A nanobody against a Verrucomicrobiota thioesterase

The target is a thioesterase from Verrucomicrobiota: MSLLKNIHAKFTTILQVRPDDIDMNKHVHSSRYLDYVLAARFDQMERCYKMPMQSFLDIGLSWYIKTSHIEFIRPLKINDHFSVTTNIESFYNKGVKIEFEINRKENNKICSKGFMDCSLIDINSGRSITIPDDIKKLYEI

The starting nanobody, numbered sequentially rather than by an antibody scheme, is: QVQLVESGGGLVQAGGSLRLSCAASGSLFRAELVGWYRQAPGKQRELVAAIVLRDILEYADSVKGRFTLSRDNAKNTVYLQMNSLKPEDTAVYYCNVVYDIEYWGQGTQVTVSS

Computed backbone of the complex, before any changes:
């Protein structure tokens, strides 16, 4: 259980299903859902946290997904607008667990949920690093 | 912290009109989504009308041609003009605004009597 759970806001990004996301059943391919979560996190890093992915790259760091868990509850369809809401669940020594939920805006029904475990990587060495306290502080909002 | 203040609900006869207002303490021009949902007793909350991604207007099929969503950026207020009201429009209407965080109003009751 994370002792810091009350300091991490749930941020929301609104996205639209793209034409190339659709399978033969006119539903979004299951493989696309993690892409939506990543797009939302990149948006939230810049818009909500004020520290876009490029800023990490500029100082030789990158975020890497180590594991993910995703549940498919209801399909998204062509022309759907949906929300991707994420929050940091907890930090641990070399990683962060990020929870997510995807909801169709037409009826606010949940379409997908899950989490990602991410590591901070030194780009030059390829090794994960201990997340510095000043980086953790950026996410205490 | 964004606050949403809804007003304009009430009792009206079928065929009548109401105008709902939702005043936001933050700039609505910056919102990712601004709109109205409704929930009738025993039913799921559903989209009525919204401005999505700052410029895409969406309306539920059941209200097209009767309801008009508009926004006054100077007053940070979104309006829902509801004309030709029907008893099936009876519901609690909720303002919904998404900035970085999703906000919901407390709801305003609209009751359409025969």
């Amino acid at each position: 259980m994370s002792l810091l759970k009350n300091i991490h806001a749930k941020f929301t990004t609104i996205l639209q299903v793209r034409p190339d996301d659709i399978d033969m059943n006119k539903h979004v391919h299951s493989s696309r859902y993690l892409d939506y979560v990543l797009a939302a996190r990149f948006d939230q890093m810049e818009r909500c946290y004020k520290m876009p992915m490029q800023s990490f790259l500029d100082i030789g760091l990158s975020w890497y997904i180590k594991t993910s868990h995703i549940e498919f509850i209801r399909p998204l369809k062509i022309n759907d607008h949906f929300s991707v809401t994420t929050n940091i669940e907890s930090f641990y020594n070399k990683g962060v667990k990020i929870e997510f939920e995807i909801n169709r805006k037409e009826n606010n029904k949940i379409c997908s949920k899950g989490f990602m475990d991410c590591s901070l990587i030194d780009i030059n060495s390829g090794r994960s690093i201990t997340i510095p306290d000043d980086i953790k502080k950026l996410y205490e909002i | 912290q964004v606050q949403l203040v809804e007003s304009g609900g009430g009792l009206v006869q079928a065929g009548g009109s109401l105008r709902l207002s939702c005043a936001a303490s933050g700039s609505l021009f910056r919102a990712e989504l601004v709109g109205w949902y409704r929930q009738a007793p025993g039913k799921q909350r559903e989209l009525v009308a919204a401005i999505v991604l700052r410029d895409i207007l969406e309306y539920a099929d059941s209200v097209k041609g009767r309801f008009t969503l508009s926004r006054d950026n100077a007053k940070n207020t979104v309006y829902l003009q509801m004309n030709s009201l029907k008893p099936e429009d009876t519901a609690v209407y909720y303002c919904n605004v998404v900035y970085d965080i999703e906000y919901w109003g407390q709801g305003t009751q609209v009751t359409v009597s025969s």

No experiment stands behind the structures or binding outcomes described here; all are computed predictions.

The first mutant is Glu32Ser + Tyr99His. In the binder's CDR1, Glu32 rests against target Ile14 and Arg47, near the like-charged Asp43, while in CDR3 the backbone of Tyr99 hydrogen-bonds to target Arg47. In silico, affinity declines relative to the starting sequence, which remains the working design. Ser32 bonds to the Ile14 backbone and His99 keeps the Arg47 bond, but the binder shifts. Its framework loses hydrogen bonds to target Lys105 and Glu106, which may outweigh the local gain.

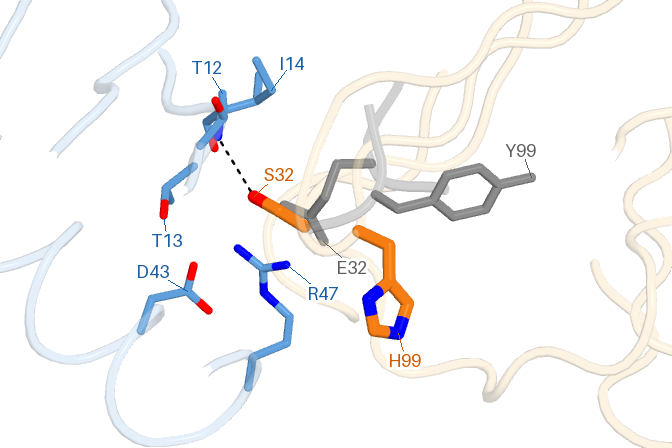
Glu32Ser + Tyr99His near target Ile14, Asp43 and Arg47, with old side chains gray, new ones orange and target residues blue. Each close-up shows one of several predicted models, with close polar atoms joined by dashes; the text follows the consensus of the predictions, so the two can differ.

Ile56Thr + Val98Ser alters a CDR2 residue that grazes target His81 and a CDR3 residue seated on target Thr12 and Ile14. If these mutations are made, binding is predicted to be far poorer. No reliable bound arrangement emerges. Replacing valine with a small polar group plausibly removes useful cover from the target strand, although Ile56Thr may share the blame.

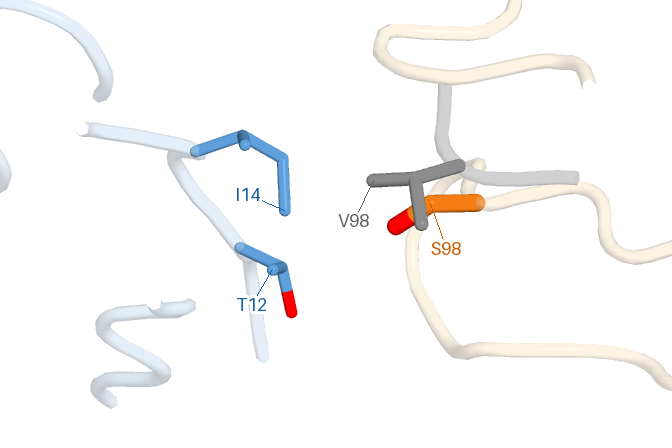
Val98Ser beside target Thr12 and Ile14.

Glu32Leu + Ile56Leu + Val98Lys changes the binder's contacts with target Ile14 and Arg47, His81, and Thr12 and Ile14, respectively. Set against the working design, its computed affinity comes out behind. The binder docks differently, with Leu32 on target Pro132 and Ile135, Leu56 on Met51, and Lys98 in a salt bridge with Asp134. A long, charged lysine may be hard to accommodate over Ile14 at the original site.

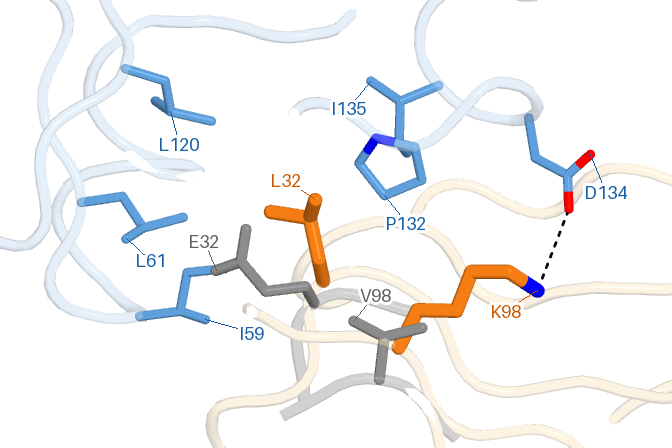
Glu32Leu + Val98Lys, with the old binder laid onto the new pose near target Pro132, Asp134 and Ile135.

Leu33Asp + Leu53Gly + Tyr99Gln replaces two leucines that touch target Ile14, with Leu33 also meeting Lys105, and the tyrosine whose backbone bonds to target Arg47. Modelled affinity falls steeply, and the binder finds no convincing placement. The likeliest cause is the loss of nonpolar surface around Ile14, which neither aspartate nor glycine can supply.

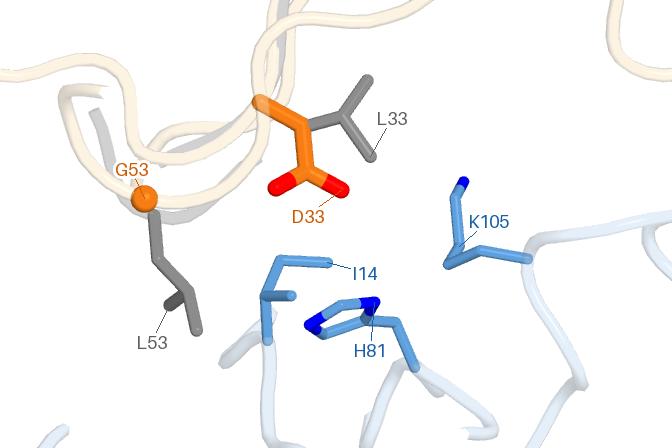
Leu33Asp + Leu53Gly laid onto the earlier pose, with target Ile14, His81 and Lys105.

Asn96Gln + Asp100Trp + Glu102Tyr lies within CDR3. Asn96 hydrogen-bonds to target Lys105 and Glu102 forms a salt bridge with it, while Asp100 touches target Phe11 and Cys48 and pairs backbone to backbone with Thr12. With these changes, binding is expected to be much poorer. The complex cannot be modelled with confidence. Disturbing both polar partners of the lysine's charged tip is a reasonable explanation, though the bulk of tryptophan could also matter.

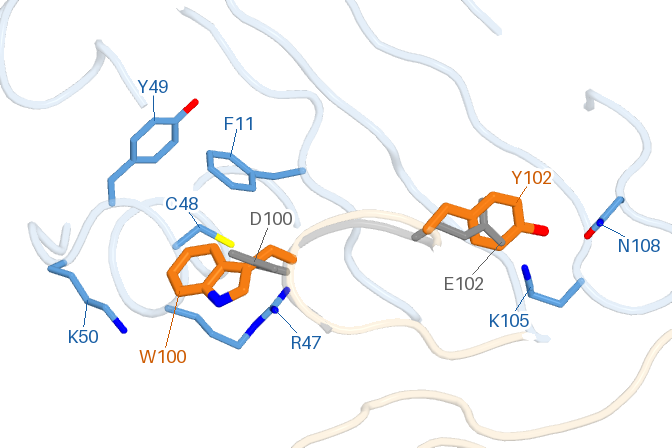
Asp100Trp + Glu102Tyr laid onto the earlier pose, with target Phe11, Arg47, Cys48 and Lys105.

Asp100Gly + Ile101Val removes that same aspartate side chain and shortens its neighbor, which leans on target Phe11. Predicted affinity comes out ahead, and this mutant becomes the working design. Gly100 keeps the backbone bond to Thr12, and Val101 still reaches Phe11. Target Arg47 gives up its bond to binder Tyr99 and forms a salt bridge with binder Glu32. That pairing, or relief from partly burying a carboxylate, may account for the gain.

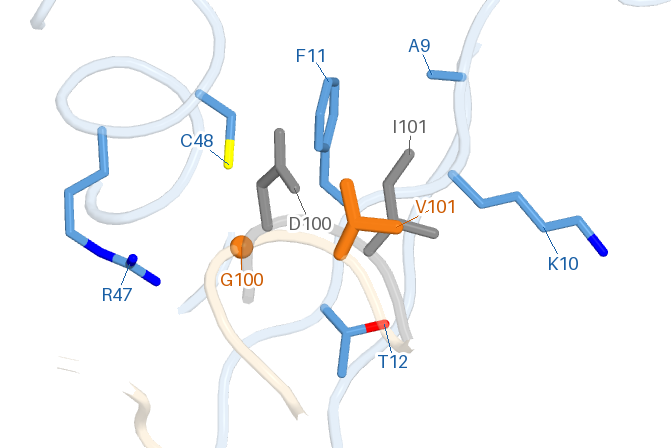
Asp100Gly + Ile101Val beside target Phe11, Thr12, Arg47 and Cys48.

In Leu33Ile + Val52Tyr + Leu53Glu, the outgoing Leu33 touches target Ile14 and Lys105, Val52 touches His81, and Leu53 touches Ile14 and His81. In silico, affinity drops below that of the working design. Tyr52 spans Ile14 and His81, and Glu53 forms a salt bridge with target Arg47. However, Ile33 no longer reaches Lys105, position 53 leaves Ile14, and binder Glu58 loses its hydrogen bond to His81. The new charge pair apparently does not repay these losses.

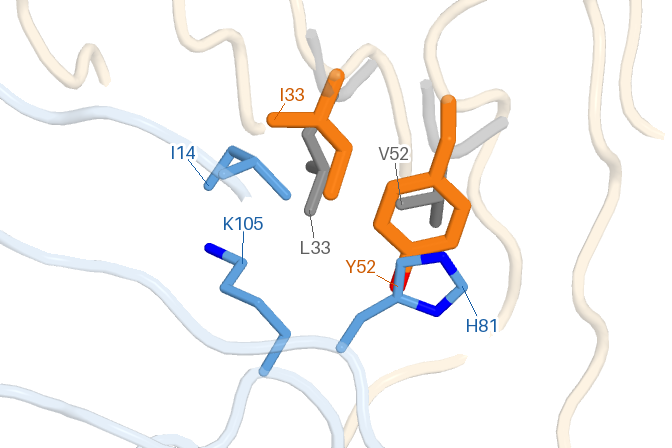
Leu33Ile + Val52Tyr beside target Ile14, His81 and Lys105.

Leu28Ile + Glu32Gln + Leu33Phe falls in CDR1. Leu28 has no lasting target contact, Glu32 sits on target Ile14 near both Arg47 and Asp43, and Leu33 lies against Ile14 and Lys105. If these mutations are made, binding is predicted to be better, and all three are carried forward. Gln32 touches target Thr13 and Ile14 and bonds to the Ile14 backbone, giving up the salt bridge but also the repulsion from Asp43. Phe33 keeps the leucine's partners and may fill the space between them more fully. Ile28 stays out of the interface, so the other two mutations are the likelier contributors.

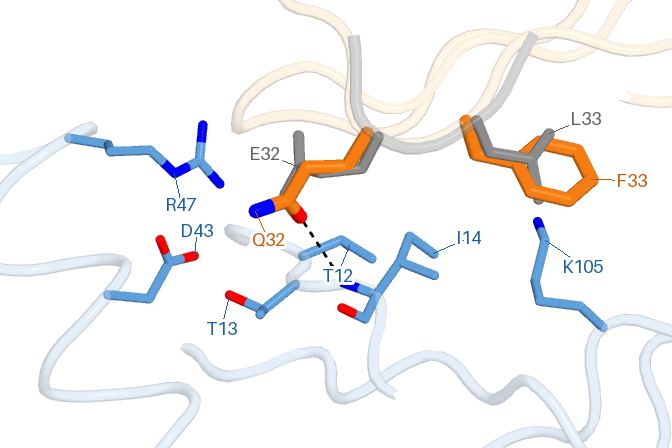
Glu32Gln + Leu33Phe among target Thr13, Ile14, Asp43, Arg47 and Lys105.

Asn96Trp + Gly100Phe puts aromatic rings in place of the residues that bond to target Lys105 and the Thr12 backbone. Its computed affinity comes out far behind the working design, with no dependable binding mode. Tryptophan probably cannot reproduce the compact bond from asparagine to the lysine, though this mutant alone cannot separate the two changes.

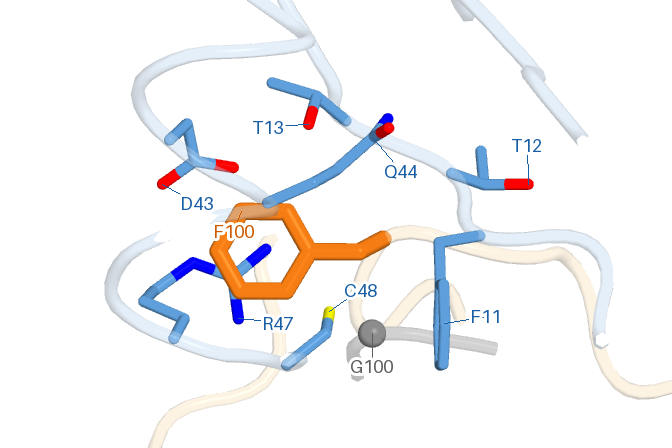
Gly100Phe laid onto the earlier pose, with target Phe11, Thr12, Arg47 and Cys48.

Gly100Phe + Val101Gln pairs the same glycine replacement with a change to the valine on target Phe11. Modelled affinity is on par with the working design, which is kept. Phe100 preserves the backbone bond to target Thr12 and lies against Phe11, Arg47 and Cys48, while Gln101 still meets Phe11. The ring therefore seems tolerated, pointing to Asn96Trp as the main liability in the preceding mutant.

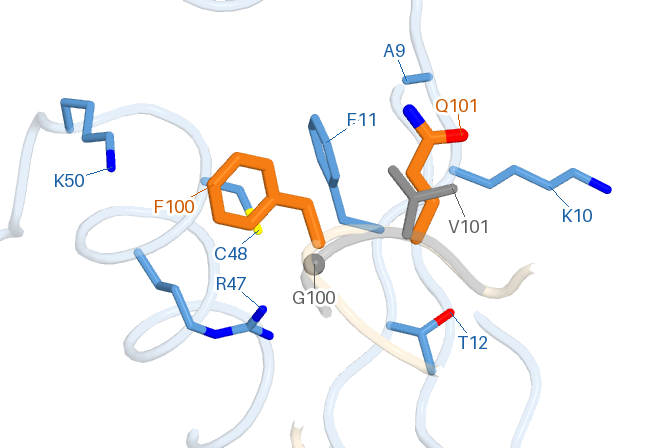
Gly100Phe + Val101Gln beside target Phe11, Thr12, Arg47 and Cys48.

Gln32Leu + Val52Ile exchanges the glutamine on target Thr13 and Ile14 and the valine on target His81. Binding is expected to be far poorer. Leu32 contacts target Arg47 instead and has no side-chain group to bond with the Ile14 backbone. Ile52 stays on His81, but the hydrogen bond from binder Glu58 to that histidine disappears. The lost polar interactions probably explain the decline.

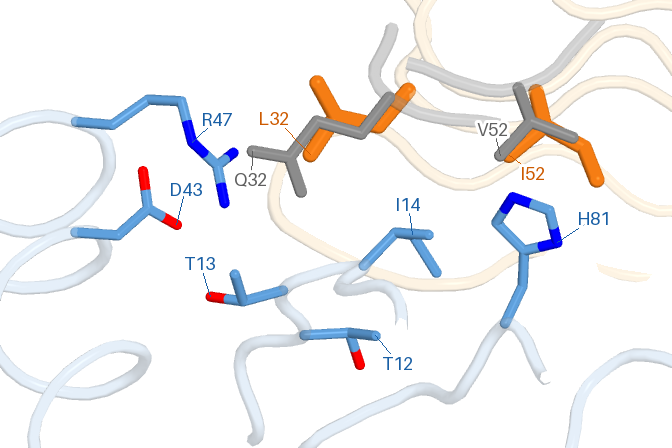
Gln32Leu + Val52Ile near target Thr13, Ile14, Arg47 and His81.

Phe33Leu + Leu53Trp changes two residues that flank target Ile14, restoring the starting residue at 33. Predicted affinity comes out well behind the working design. Leu33 retains target Ile14 and Lys105, but Trp53 only brushes Ile14 and Arg47. Binder Glu58 again loses its bond to target His81, and binder Tyr37 parts from target Asn108. Tryptophan may be too large to sit where leucine does, and losing the phenylalanine could add to the cost.

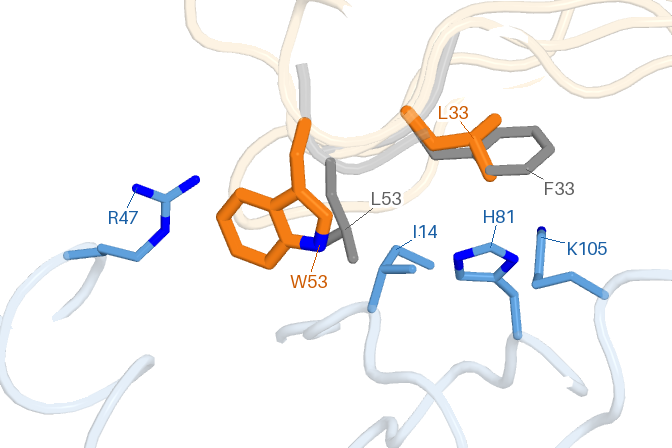
Phe33Leu + Leu53Trp near target Ile14, Arg47, His81 and Lys105.

Arg54Gly + Tyr99His replaces a CDR2 arginine with no persistent target contact and a tyrosine that now just skims target Arg47. In silico, affinity improves, and both mutations enter the working design. Gly54 likewise has no regular partner and His99 remains at the fringe of Arg47, so the contacts do not explain the gain. The result does suggest that Glu32Ser was the costly change in the first mutant, although the background differs.

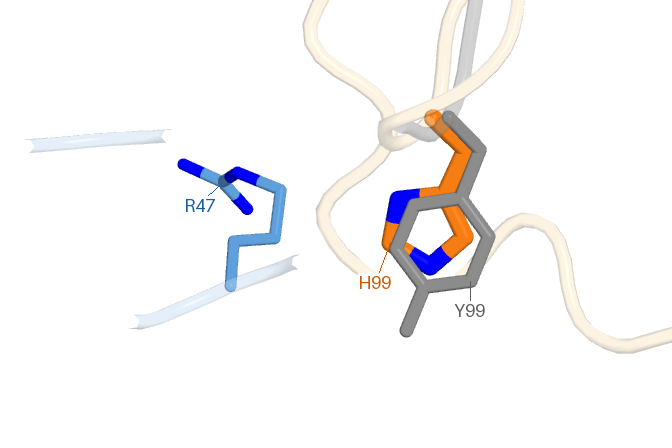
Tyr99His beside target Arg47.

In Arg30Lys + Glu58Thr + Asn96Thr, the outgoing arginine lightly touches target Arg47, while Glu58 and Asn96 hydrogen-bond to target His81 and Lys105. If these mutations are made, binding is predicted to be much poorer. Lys30 behaves like the arginine, but Thr58 scarcely reaches His81 and Thr96 loses hold of the target. The backbone bond between binder Leu47 and target Glu106 also goes. Threonine appears too short for either polar role.

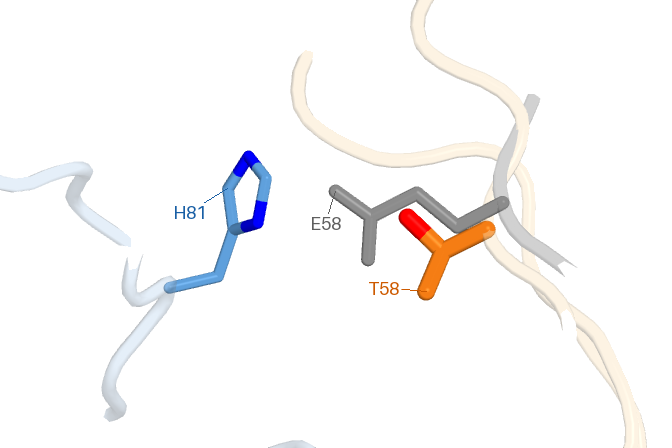
Glu58Thr beside target His81.

Val52Thr + Gly100Ile alters the valine against target His81 and the glycine paired with target Thr12. Its modelled affinity comes out far behind. Yet Thr52 still meets His81, and Ile100 keeps the backbone bond while adding contacts with target Phe11, Arg47 and Cys48. These contacts offer no clear cause. A partly buried hydroxyl at 52 or strain from a branched residue at 100 is possible.

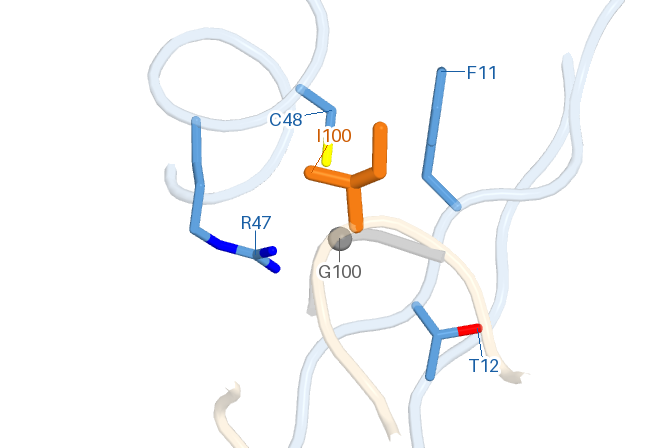
Gly100Ile among target Phe11, Thr12, Arg47 and Cys48.

Gln32Asn + Leu53Asp shortens the amide that now lies along target Thr13, Ile14 and Arg47, and puts a charge in place of the leucine on Ile14. Computed affinity declines relative to the working design. Asn32 keeps its contact with Ile14 and the bond to its backbone, but loses Thr13 and Arg47, and Asp53 finds no stable partner. The hydrogen bond alone seems insufficient when the surrounding packing thins.

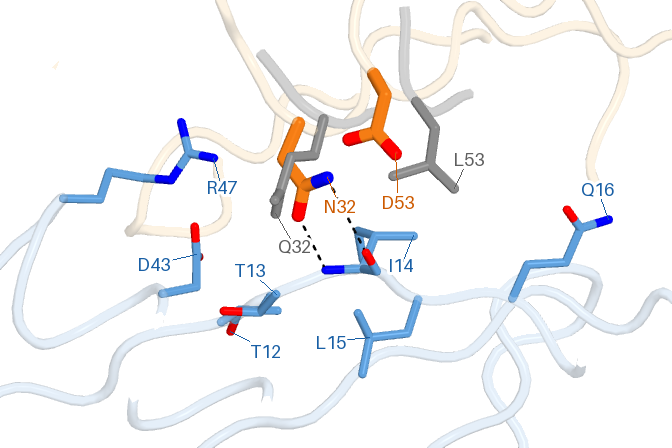
Gln32Asn + Leu53Asp near target Thr13, Ile14, Asp43 and Arg47.

His99Gln + Gly100Asn changes the histidine at the edge of target Arg47 and the glycine bonded to target Thr12. Binding is expected to be comparable, and the working design stands. Asn100 retains the Thr12 bond, touches target Phe11 and Cys48, and hydrogen-bonds to Arg47, as does the Gln99 backbone. These gains may be offset by lost packing of binder Tyr37 and Glu58 against target Asn108 and His81.

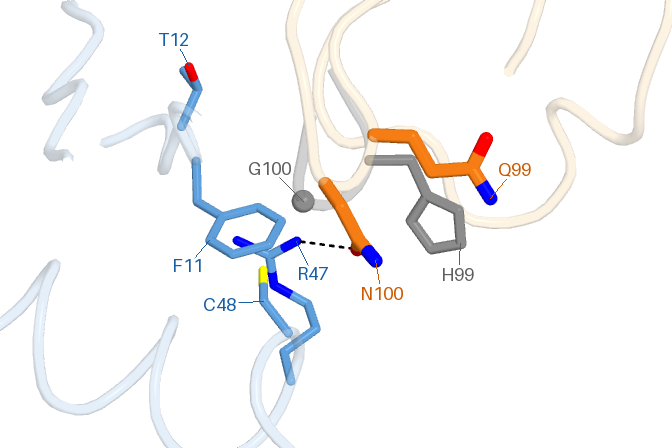
His99Gln + Gly100Asn among target Phe11, Thr12, Arg47 and Cys48.

The best design overall carries Leu28Ile + Glu32Gln + Leu33Phe + Arg54Gly + Tyr99His + Asp100Gly + Ile101Val. It has a confidently modelled interface and is predicted to bind far better than the starting nanobody.

Its sequence is: QVQLVESGGGLVQAGGSLRLSCAASGSIFRAQFVGWYRQAPGKQRELVAAIVLGDILEYADSVKGRFTLSRDNAKNTVYLQMNSLKPEDTAVYYCNVVHGVEYWGQGTQVTVSS

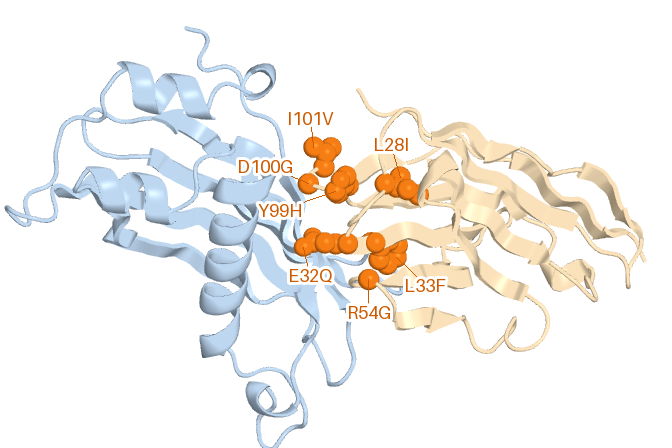
The whole final complex, with the target pale blue, the binder pale orange and side chains that differ from the start as orange spheres.

Because every mutant combines changes, the preferences of single positions are inferences. The predictions favor nonpolar cover around target Ile14, supplied by binder Phe33, Leu53 and Val98. Beside it, they favor a neutral glutamine at 32, which bonds to the target backbone and lies along the strand without repelling Asp43. They also favor keeping binder Asn96 and Glu102 on target Lys105, binder Val52 and Glu58 on target His81, and framework Tyr37, Leu47 and Trp104 against the target loop from Lys105 to Asn108.

At binder position 100, the backbone bond to target Thr12 is the constant feature, and glycine suffices, with Val101 covering target Phe11. Added contacts with target Arg47 and Cys48 bring no dependable predicted benefit. The changes to avoid, on these predictions, are charged or small polar residues in the nonpolar cover of Ile14, glycine or tryptophan at 53, leucine or shorter polar residues at 32, and replacements at 52, 58 or 96 that disturb the hold on His81 and Lys105.